Scientist: The target is nitrogen regulatory protein P-II from Xanthomonadales: MKRITALLHAHRMSDIVHALEAAGERRLSVVQARGLLQAASAREQDYSVELGERVTQEIQLDVFCEDERVDTIIALIRQHGRTGQVNAGWIFTSSIDDVLLIDRADVPA

The starting antibody Fv, numbered sequentially along each chain, is: VH: QITLKESGPTLVKPTQTLTLTCTFSGFVLYTGVLRISWIRQPPGKALEWLASINVNDDKLYNPSLKSRLTVTKDTSKNQVVLTMTNMDPVDTATYYCARTDSLKMDYWGQGTLVTVSS VL: DIQMTQSPSSLSTSVGDRVTITCRASQDVGFLLAWYQQKPGKAPKLLIYDATNLFSGVASRFSGSGSGTDFTFTISSLQPEDVATYFCQQSYNVPPTFGQGTKLEIK

A model of the two together, with the target as the first chain:
Amino acid sequence: MKRITALLHAHRMSDIVHALEAAGERRLSVVQARGLLQAASAREQDYSVELGERVTQEIQLDVFCEDERVDTIIALIRQHGRTGQVNAGWIFTSSIDDVLLIDRADVPA
Amino acid sequence: QITLKESGPTLVKPTQTLTLTCTFSGFVLYTGVLRISWIRQPPGKALEWLASINVNDDKLYNPSLKSRLTVTKDTSKNQVVLTMTNMDPVDTATYYCARTDSLKMDYWGQGTLVTVSS
Amino acid sequence: DIQMTQSPSSLSTSVGDRVTITCRASQDVGFLLAWYQQKPGKAPKLLIYDATNLFSGVASRFSGSGSGTDFTFTISSLQPEDVATYFCQQSYNVPPTFGQGTKLEIK
């Protein structure tokens, strides 16, 4: 099993999540963030007093999937996460050593 | 210049194990989305994807053939090795290796015909 | 496995004609479909990926369209060097699977 972590522009979230759901991916989460990706427009950039510089509205998307799904999920994220500019984001892939269902069901969804 | 080349035996007897080597140049496997895949084509028939491997040793196998296939790599030699056990005359095909990005095979080797017969 | 069905199985037409080949997937594959050209005795060449995108160095007379289960490959003006077998491949799931092919000939 793999964890795919993508750092993306927030305005891309709806299209990416919709594409992943349409592809049958249900094990995902989204966290809102502020970061230093290149803004697509001035409206995407805000000054952050906490960070002391201009920041971009971003998301961290995590998708948990079987090894056989990794390449397809990455392709969907790349296609729907593009902004037409450089620094559209990053994708990280890591291995998961163990997975347990909280409700103790043995059959994954 | 991206090139891939298959090498190994062209004639194998039934029940024997086939070992094929893909030697590639002009690129390196630098991310997990780049793979070397093995694909075969029986004479006059459709292509069949067999297996792939990436830089992290993440391996994928065709479920219908998984019990017979092993794929390994040697990154220092730019080589990927396919092993297929218990060969049968129906496995007679041209075997290709190909560079793969997101399940798309963008550069292919020339292929090697493997004939399985007594 | 996702089955890929091509139509027609063979086609004979004249230089300069528009060629259309269709591909149907047994399930929704989104836009994740590729088209390949294979000349006799040669390895396949990738022409189109993700349904519509031309691969690097591919002539602009080649195009693709469609999504979901129904896809179309088009040669706008057939050239002599386009004599080959053409096939589709879904890149949606493991194992990636291929169509049986369409053999294109010149009259």

Colleague: All the structures and binding effects we discuss are computed predictions rather than laboratory measurements.

Scientist: How would you tag the variant with VH Ser102Asn and VL Asn93Ser: better, worse or tie?

Colleague: A predicted tie, so the starting design remains the current lead. VH Ser102 only grazes the target, whereas asparagine rests against target Ala75 and hydrogen-bonds to Arg78 and the Asp71 backbone. Meanwhile, shortening VL Asn93 removes its hydrogen bond to target Arg69. Gain and loss may cancel, or neither may matter much.

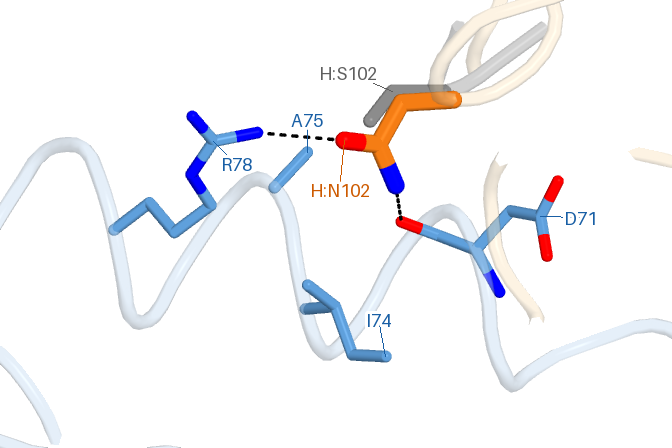
VH Ser102Asn, with the old side chain gray, the new one orange, and target Asp71, Ile74, Ala75 and Arg78 blue. In every panel, a dashed line is a polar contact in that particular model; some don't hold up in repeat predictions, and the text doesn't count them.

Scientist: What do VH Asn56His and VL Tyr92Phe do to the strength of the complex?

Colleague: They are predicted to strengthen it, and both are carried forward. VL Phe92 lacks tyrosine's hydrogen bond to the target Ala23 backbone, but still packs there and keeps its own backbone bonds to target Arg69 and Thr72. Neither residue at VH 56 makes lasting contact. The contacts don't explain the gain, and neither substitution can take sole credit.

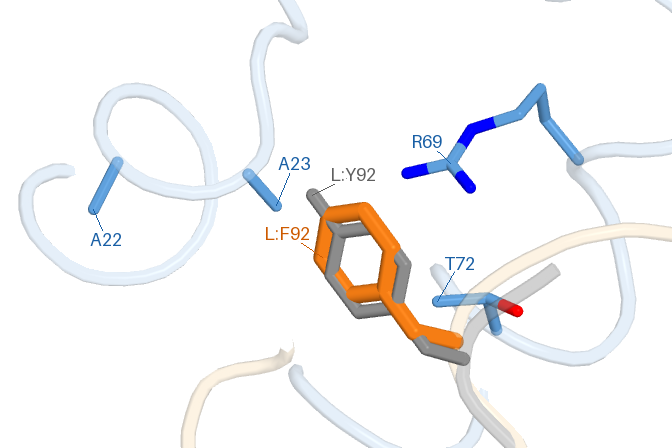
VL Tyr92Phe beside target Ala22, Ala23, Arg69 and Thr72.

Scientist: Is binding impaired by VL Val94Arg?

Colleague: No, predicted binding is preserved, and the current lead stays. Like valine, arginine lies against target Glu68, but forms no salt bridge despite the opposite charges. Contact with target Leu76 passes from VL Leu32 to VL Phe31.

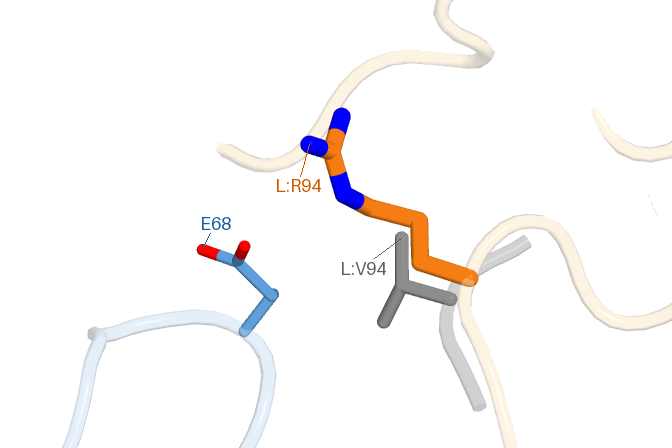
VL Val94Arg beside target Glu68.

Scientist: On the current lead, does the earlier pair, VH Ser102Asn and VL Asn93Ser, weaken binding?

Colleague: No, modelled binding looks unaffected, so neither is kept. VH Asn102 again engages target Asp71, Ala75 and Arg78, while VL Ser93 gives up the bond to target Arg69. New hydrogen bonds need not bring a net benefit.

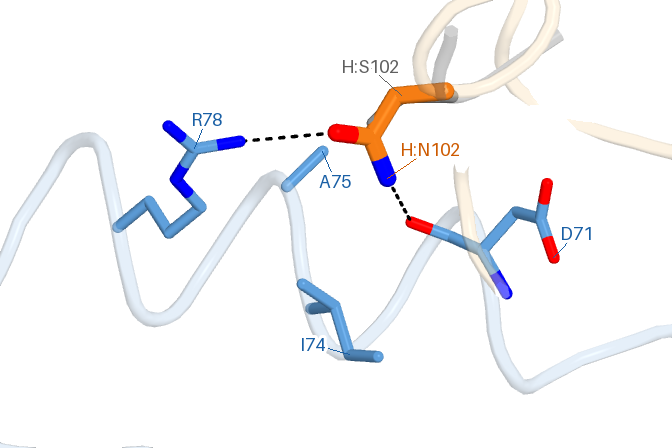
VH Ser102Asn among target Asp71, Ile74, Ala75 and Arg78.

Scientist: True or false: the variant with VH Arg35His and VL Phe92Gln binds less tightly than the current lead.

Colleague: True, far less tightly by prediction, so it is dropped. In the current lead, VH Arg35 forms a salt bridge with target Asp71, and VL Phe92 covers target Ala23. Shorter, mostly neutral histidine and polar glutamine probably fill those roles poorly, but the variant cannot be placed reliably enough to confirm that.

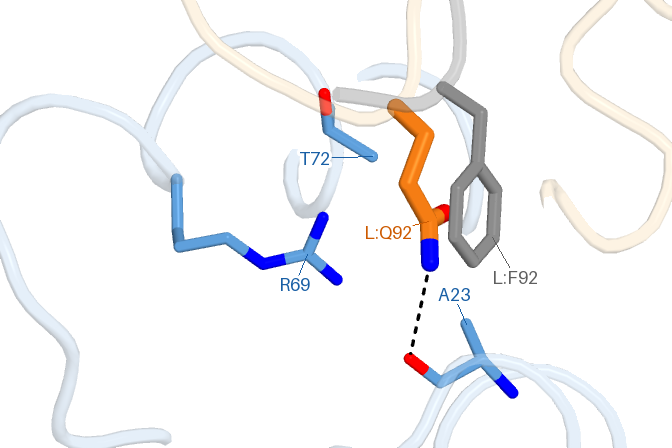
VL Phe92Gln with target Ala23, Arg69 and Thr72.

Scientist: Better, worse or tie for VL Leu32His with VL Phe92Thr?

Colleague: Far worse in the predictions, and the current lead stands. The original leucine in CDR-L1 and phenylalanine in CDR-L3 meet target Leu76 and Ala23, respectively. More polar replacements may suit this hydrophobic helical surface badly, though their actual contacts are uncertain.

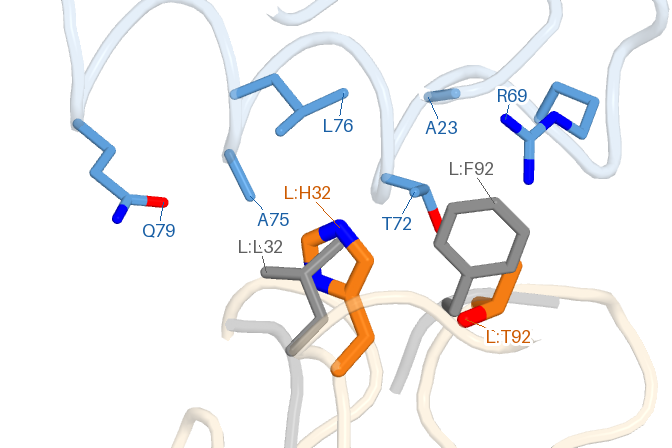
VL Phe92Thr and Leu32His with target Ala23, Arg69, Thr72, Ala75, Leu76 and Gln79.

Scientist: What do VL Asn93Leu and VL Val94Glu do to the complex's strength?

Colleague: Nothing notable is predicted, so neither is adopted. Leucine trades the hydrogen bond to target Arg69 for packing against it, and glutamate still touches target Glu68 despite their shared charge. VL Leu32 also leaves target Leu76. These two CDR-L3 positions seem fairly tolerant.

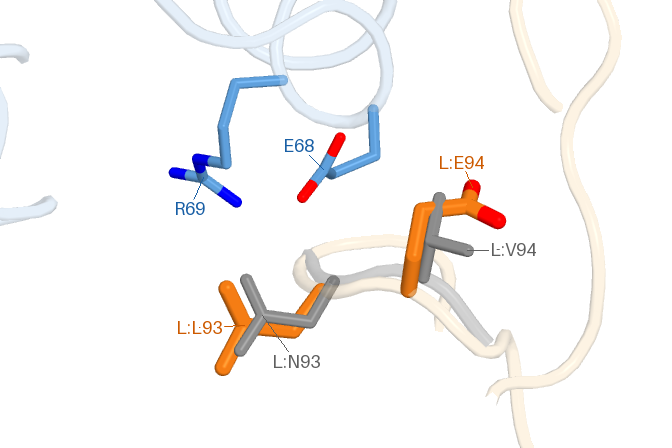
VL Asn93Leu and Val94Glu beside target Glu68 and Arg69.

Scientist: Is binding impaired by VH Val33Met with VL Phe92Leu?

Colleague: Yes, the computed loss is large, and both are discarded. VH Val33 normally sits against target Ile74, where a longer methionine might crowd. Leucine at VL 92 stays hydrophobic but may not reproduce the ring's fit on target Ala23. Without a dependable bound structure, either explanation is tentative.

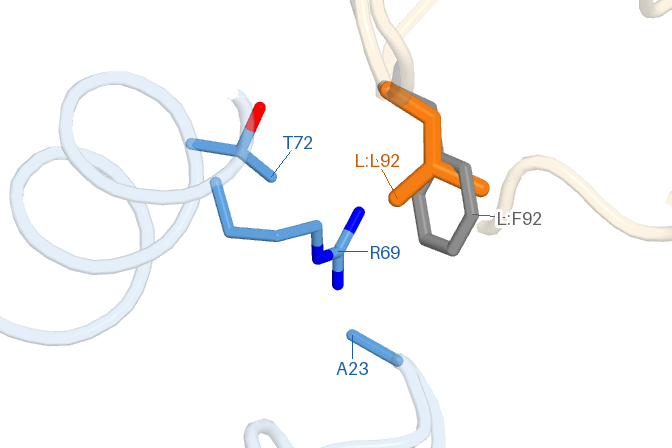
VL Phe92Leu with target Ala23, Arg69 and Thr72.

Scientist: Does VL Gly30Met weaken binding?

Colleague: No, it strengthens predicted binding and joins the current lead. Glycine at this CDR-L1 position makes no stable contact, whereas methionine reaches target Ala19, Ala23 and Leu76. VL Phe31 also takes over from VL Leu32 against target Leu76. The long, flexible side chain probably helps by burying a nonpolar patch spanning two helices.

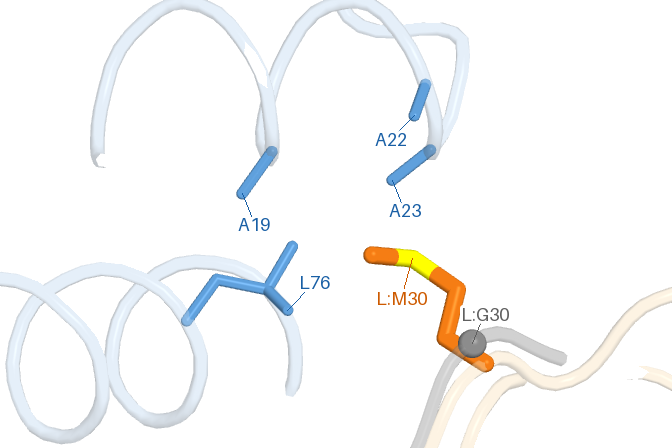
VL Gly30Met beside target Ala19, Ala22, Ala23 and Leu76.

Scientist: True or false: the VH Val55Ile variant binds less tightly than the current lead.

Colleague: False; expected binding is roughly equal, so valine stays. Neither side chain at this CDR-H2 position consistently touches the target.

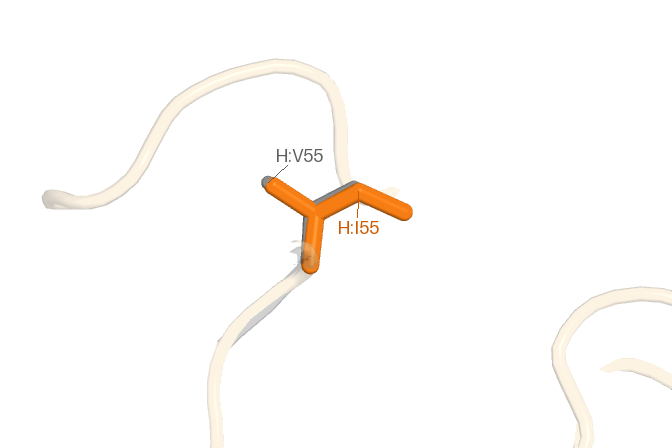
VH Val55Ile, with no target residue near enough to draw.

Scientist: Which tag fits VL Asn93Ala: better, worse or tie?

Colleague: Tie, as modelled, leaving the current lead unchanged. Alanine loses the hydrogen bond to target Arg69 and only brushes it and Thr72. VL Ser91 loses its backbone bond to target Thr72, while VL Phe92 gains packing there. The asparagine's bond appears dispensable.

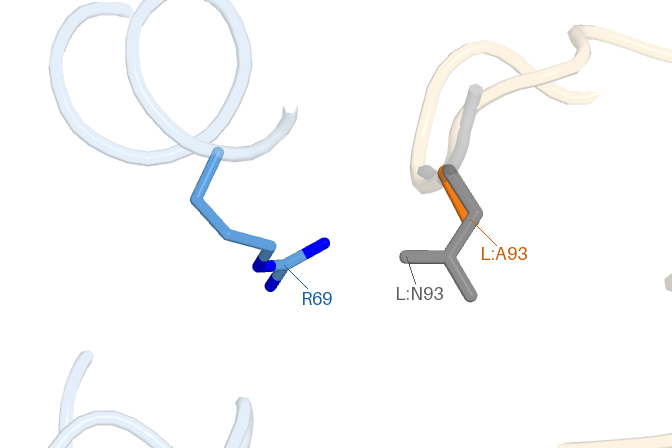
VL Asn93Ala beside target Arg69.

Scientist: How do VH Leu60Arg and VL Val94Tyr affect the strength of the complex?

Colleague: They are predicted to weaken it greatly and are rejected. VH Leu60 lies against target Asp67 and Glu68, and VL Val94 also meets that glutamate. Arginine might seem suited to this acidic patch, but two larger side chains could overcrowd it. That is an inference, since no trustworthy binding arrangement emerges.

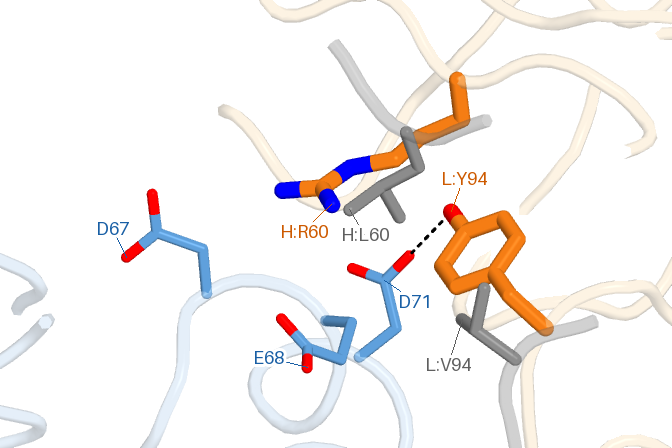
VH Leu60Arg and VL Val94Tyr with target Asp67, Glu68 and Asp71.

Scientist: Is binding impaired by VL Met30Val?

Colleague: Yes, predicted binding is severely impaired, so methionine stays. Valine loses the contacts with target Ala19, Ala23 and Leu76, and the VL Ser91 backbone bond to target Thr72 disappears too. Hydrophobicity alone seems insufficient here: the short, branched side chain apparently lacks the reach.

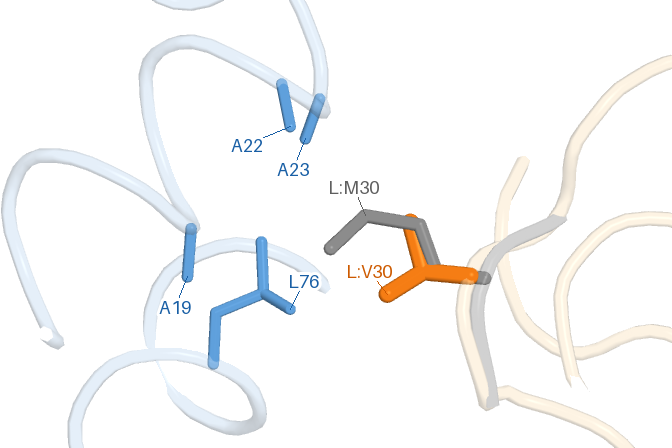
VL Met30Val with target Ala19, Ala22, Ala23 and Leu76.

Scientist: Do VH Leu103Thr and VL Phe31Lys weaken binding?

Colleague: Yes, they do in the model, and neither is retained. VH Thr103 gives up leucine's packing against target Asp71 and merely skims Ala75. VL Lys31 loses the ring's hold on target Leu76 and Gln79. VL Leu32 now touches target Thr72, and VL Asp50 hydrogen-bonds to target Gln79, but these apparently cannot replace the lost packing.

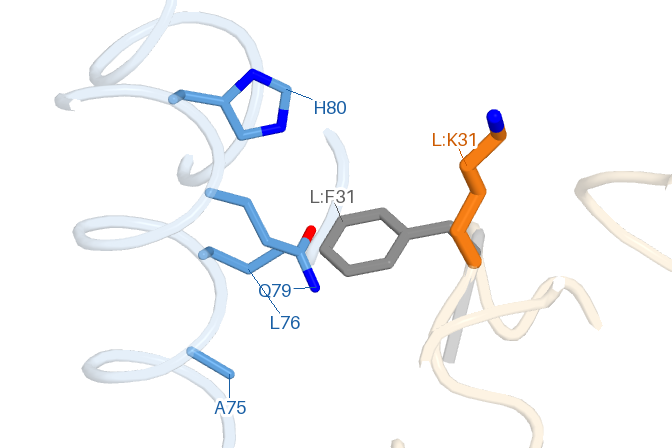
VL Phe31Lys with target Ala75, Leu76, Gln79 and His80.

Scientist: True or false: VH Gly32Asp with VL Val94Thr gives looser binding than the current lead.

Colleague: True, binding is predicted to loosen, so the pair is set aside. VH Gly32 hardly meets target Asp71, while aspartate touches and hydrogen-bonds to target Thr93. VL Thr94 keeps valine's contact with target Glu68 and adds a bond to its backbone. VH Asp58 also escapes the like charge of target Asp67. Although VL Ser91 loses its bond to target Thr72, the contacts don't readily explain the decline.

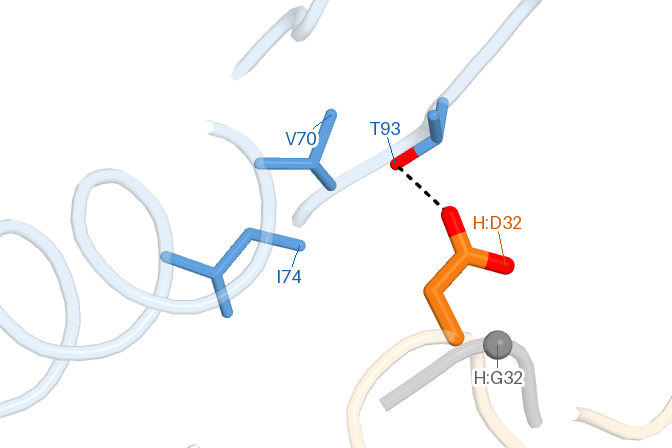
VH Gly32Asp with target Val70, Ile74 and Thr93.

Scientist: Better, worse or tie for VH Val55Ile with VH Met105Ile?

Colleague: Better, by prediction, and both enter the current lead. Neither position steadily contacts the target before or after, but VH Ser102 gains a hydrogen bond to target Arg78. Since VH Val55Ile alone ties, the gain probably needs VH Met105Ile, alone or in combination, perhaps through a shift in CDR-H3.

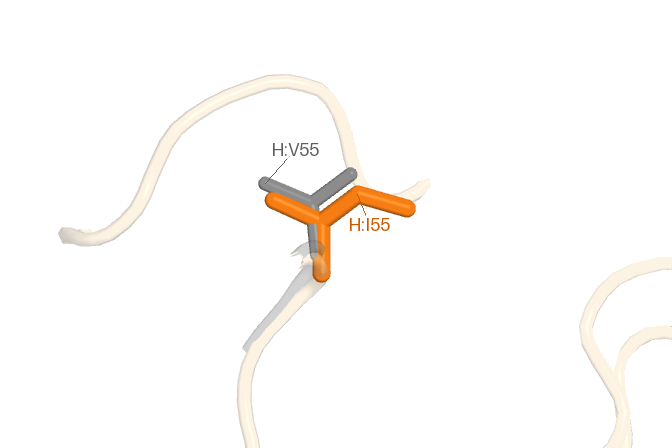
VH Val55Ile, with no target residue within drawing distance.

Scientist: What do VH Ser102Pro and VL Asn93Arg do to the complex?

Colleague: They lower its computed strength, so the current lead holds. Proline rests on target Asp71 but cannot make serine's bond to Arg78. VL Arg93 replaces a hydrogen bond to target Arg69 with packing that brings positive charges together. VH Leu103 also leaves target Asp71, and VL Met30 leaves target Ala19. New contacts from VL Leu32 and Phe92 to target Thr72 seemingly fail to compensate.

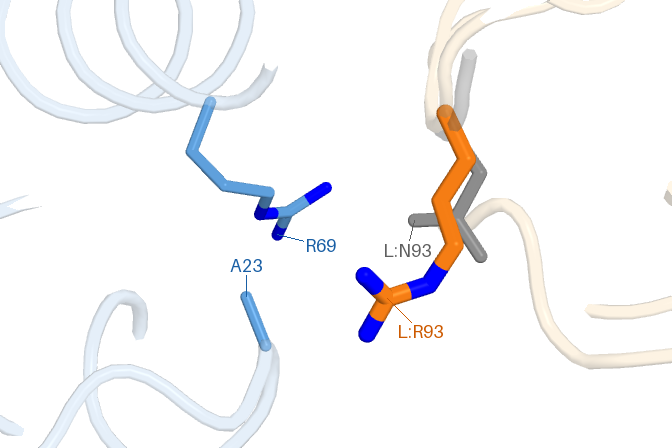
VL Asn93Arg with target Ala23 and Arg69.

Scientist: Is binding impaired by VH Ser102Arg?

Colleague: No, it is predicted to be preserved, and serine stays. Arginine loses the hydrogen bond to target Arg78 and puts a like charge nearby, while VL Phe92 gains contact with target Thr72. The serine's bond therefore seems inessential.

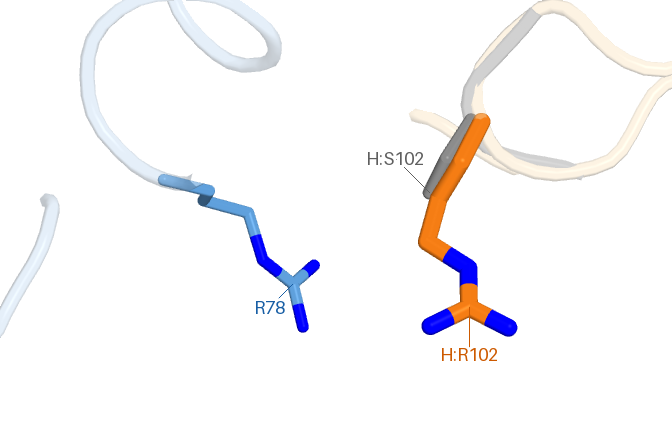
VH Ser102Arg beside target Arg78.

Scientist: Which design is best overall?

Colleague: The one carrying VH Val55Ile, Asn56His and Met105Ile, with VL Gly30Met and Tyr92Phe. Its predicted binding is far better than the starting design's, with moderate confidence in the interface. Its sequence is: VH: QITLKESGPTLVKPTQTLTLTCTFSGFVLYTGVLRISWIRQPPGKALEWLASINIHDDKLYNPSLKSRLTVTKDTSKNQVVLTMTNMDPVDTATYYCARTDSLKIDYWGQGTLVTVSS VL: DIQMTQSPSSLSTSVGDRVTITCRASQDVMFLLAWYQQKPGKAPKLLIYDATNLFSGVASRFSGSGSGTDFTFTISSLQPEDVATYFCQQSFNVPPTFGQGTKLEIK

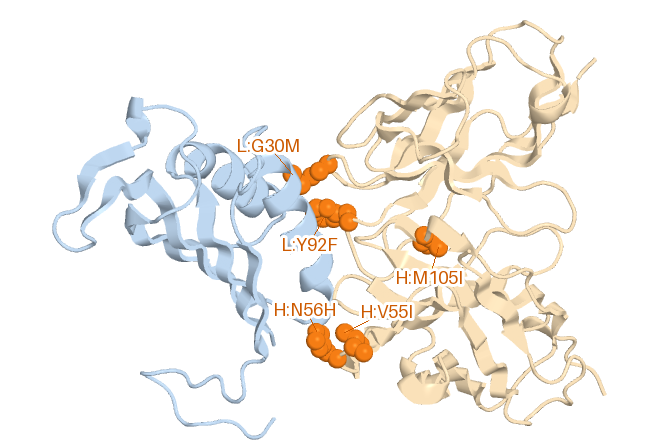
The whole final complex, with the target pale blue, the binder pale orange, and side chains that differ from the start as orange spheres.

Scientist: What does this target want from a binder?

Colleague: The predictions favor hydrophobic cover over target Ala19, Ala23 and Leu76. The clearest evidence is for a long side chain, methionine, at VL 30. Phenylalanines at VL 31 and 92 complete that patch, and the VL 91 and 92 backbones hydrogen-bond to the target's helix.

The favored design also keeps VH Arg35 paired with target Asp71 and VH Asp58 with target Lys2, along with aliphatic packing from VH Val33, Leu60 and Leu103. VH 102, VL 93 and VL 94 accept several side chains, and positions outside the contact surface can matter too.

The predictions argue against a short residue at VL 30. From paired substitutions, and so less certainly, they also discourage removing the rings at VL 31 or 92, replacing VH Arg35, enlarging both residues beside target Glu68, or setting a positive charge against target Arg69.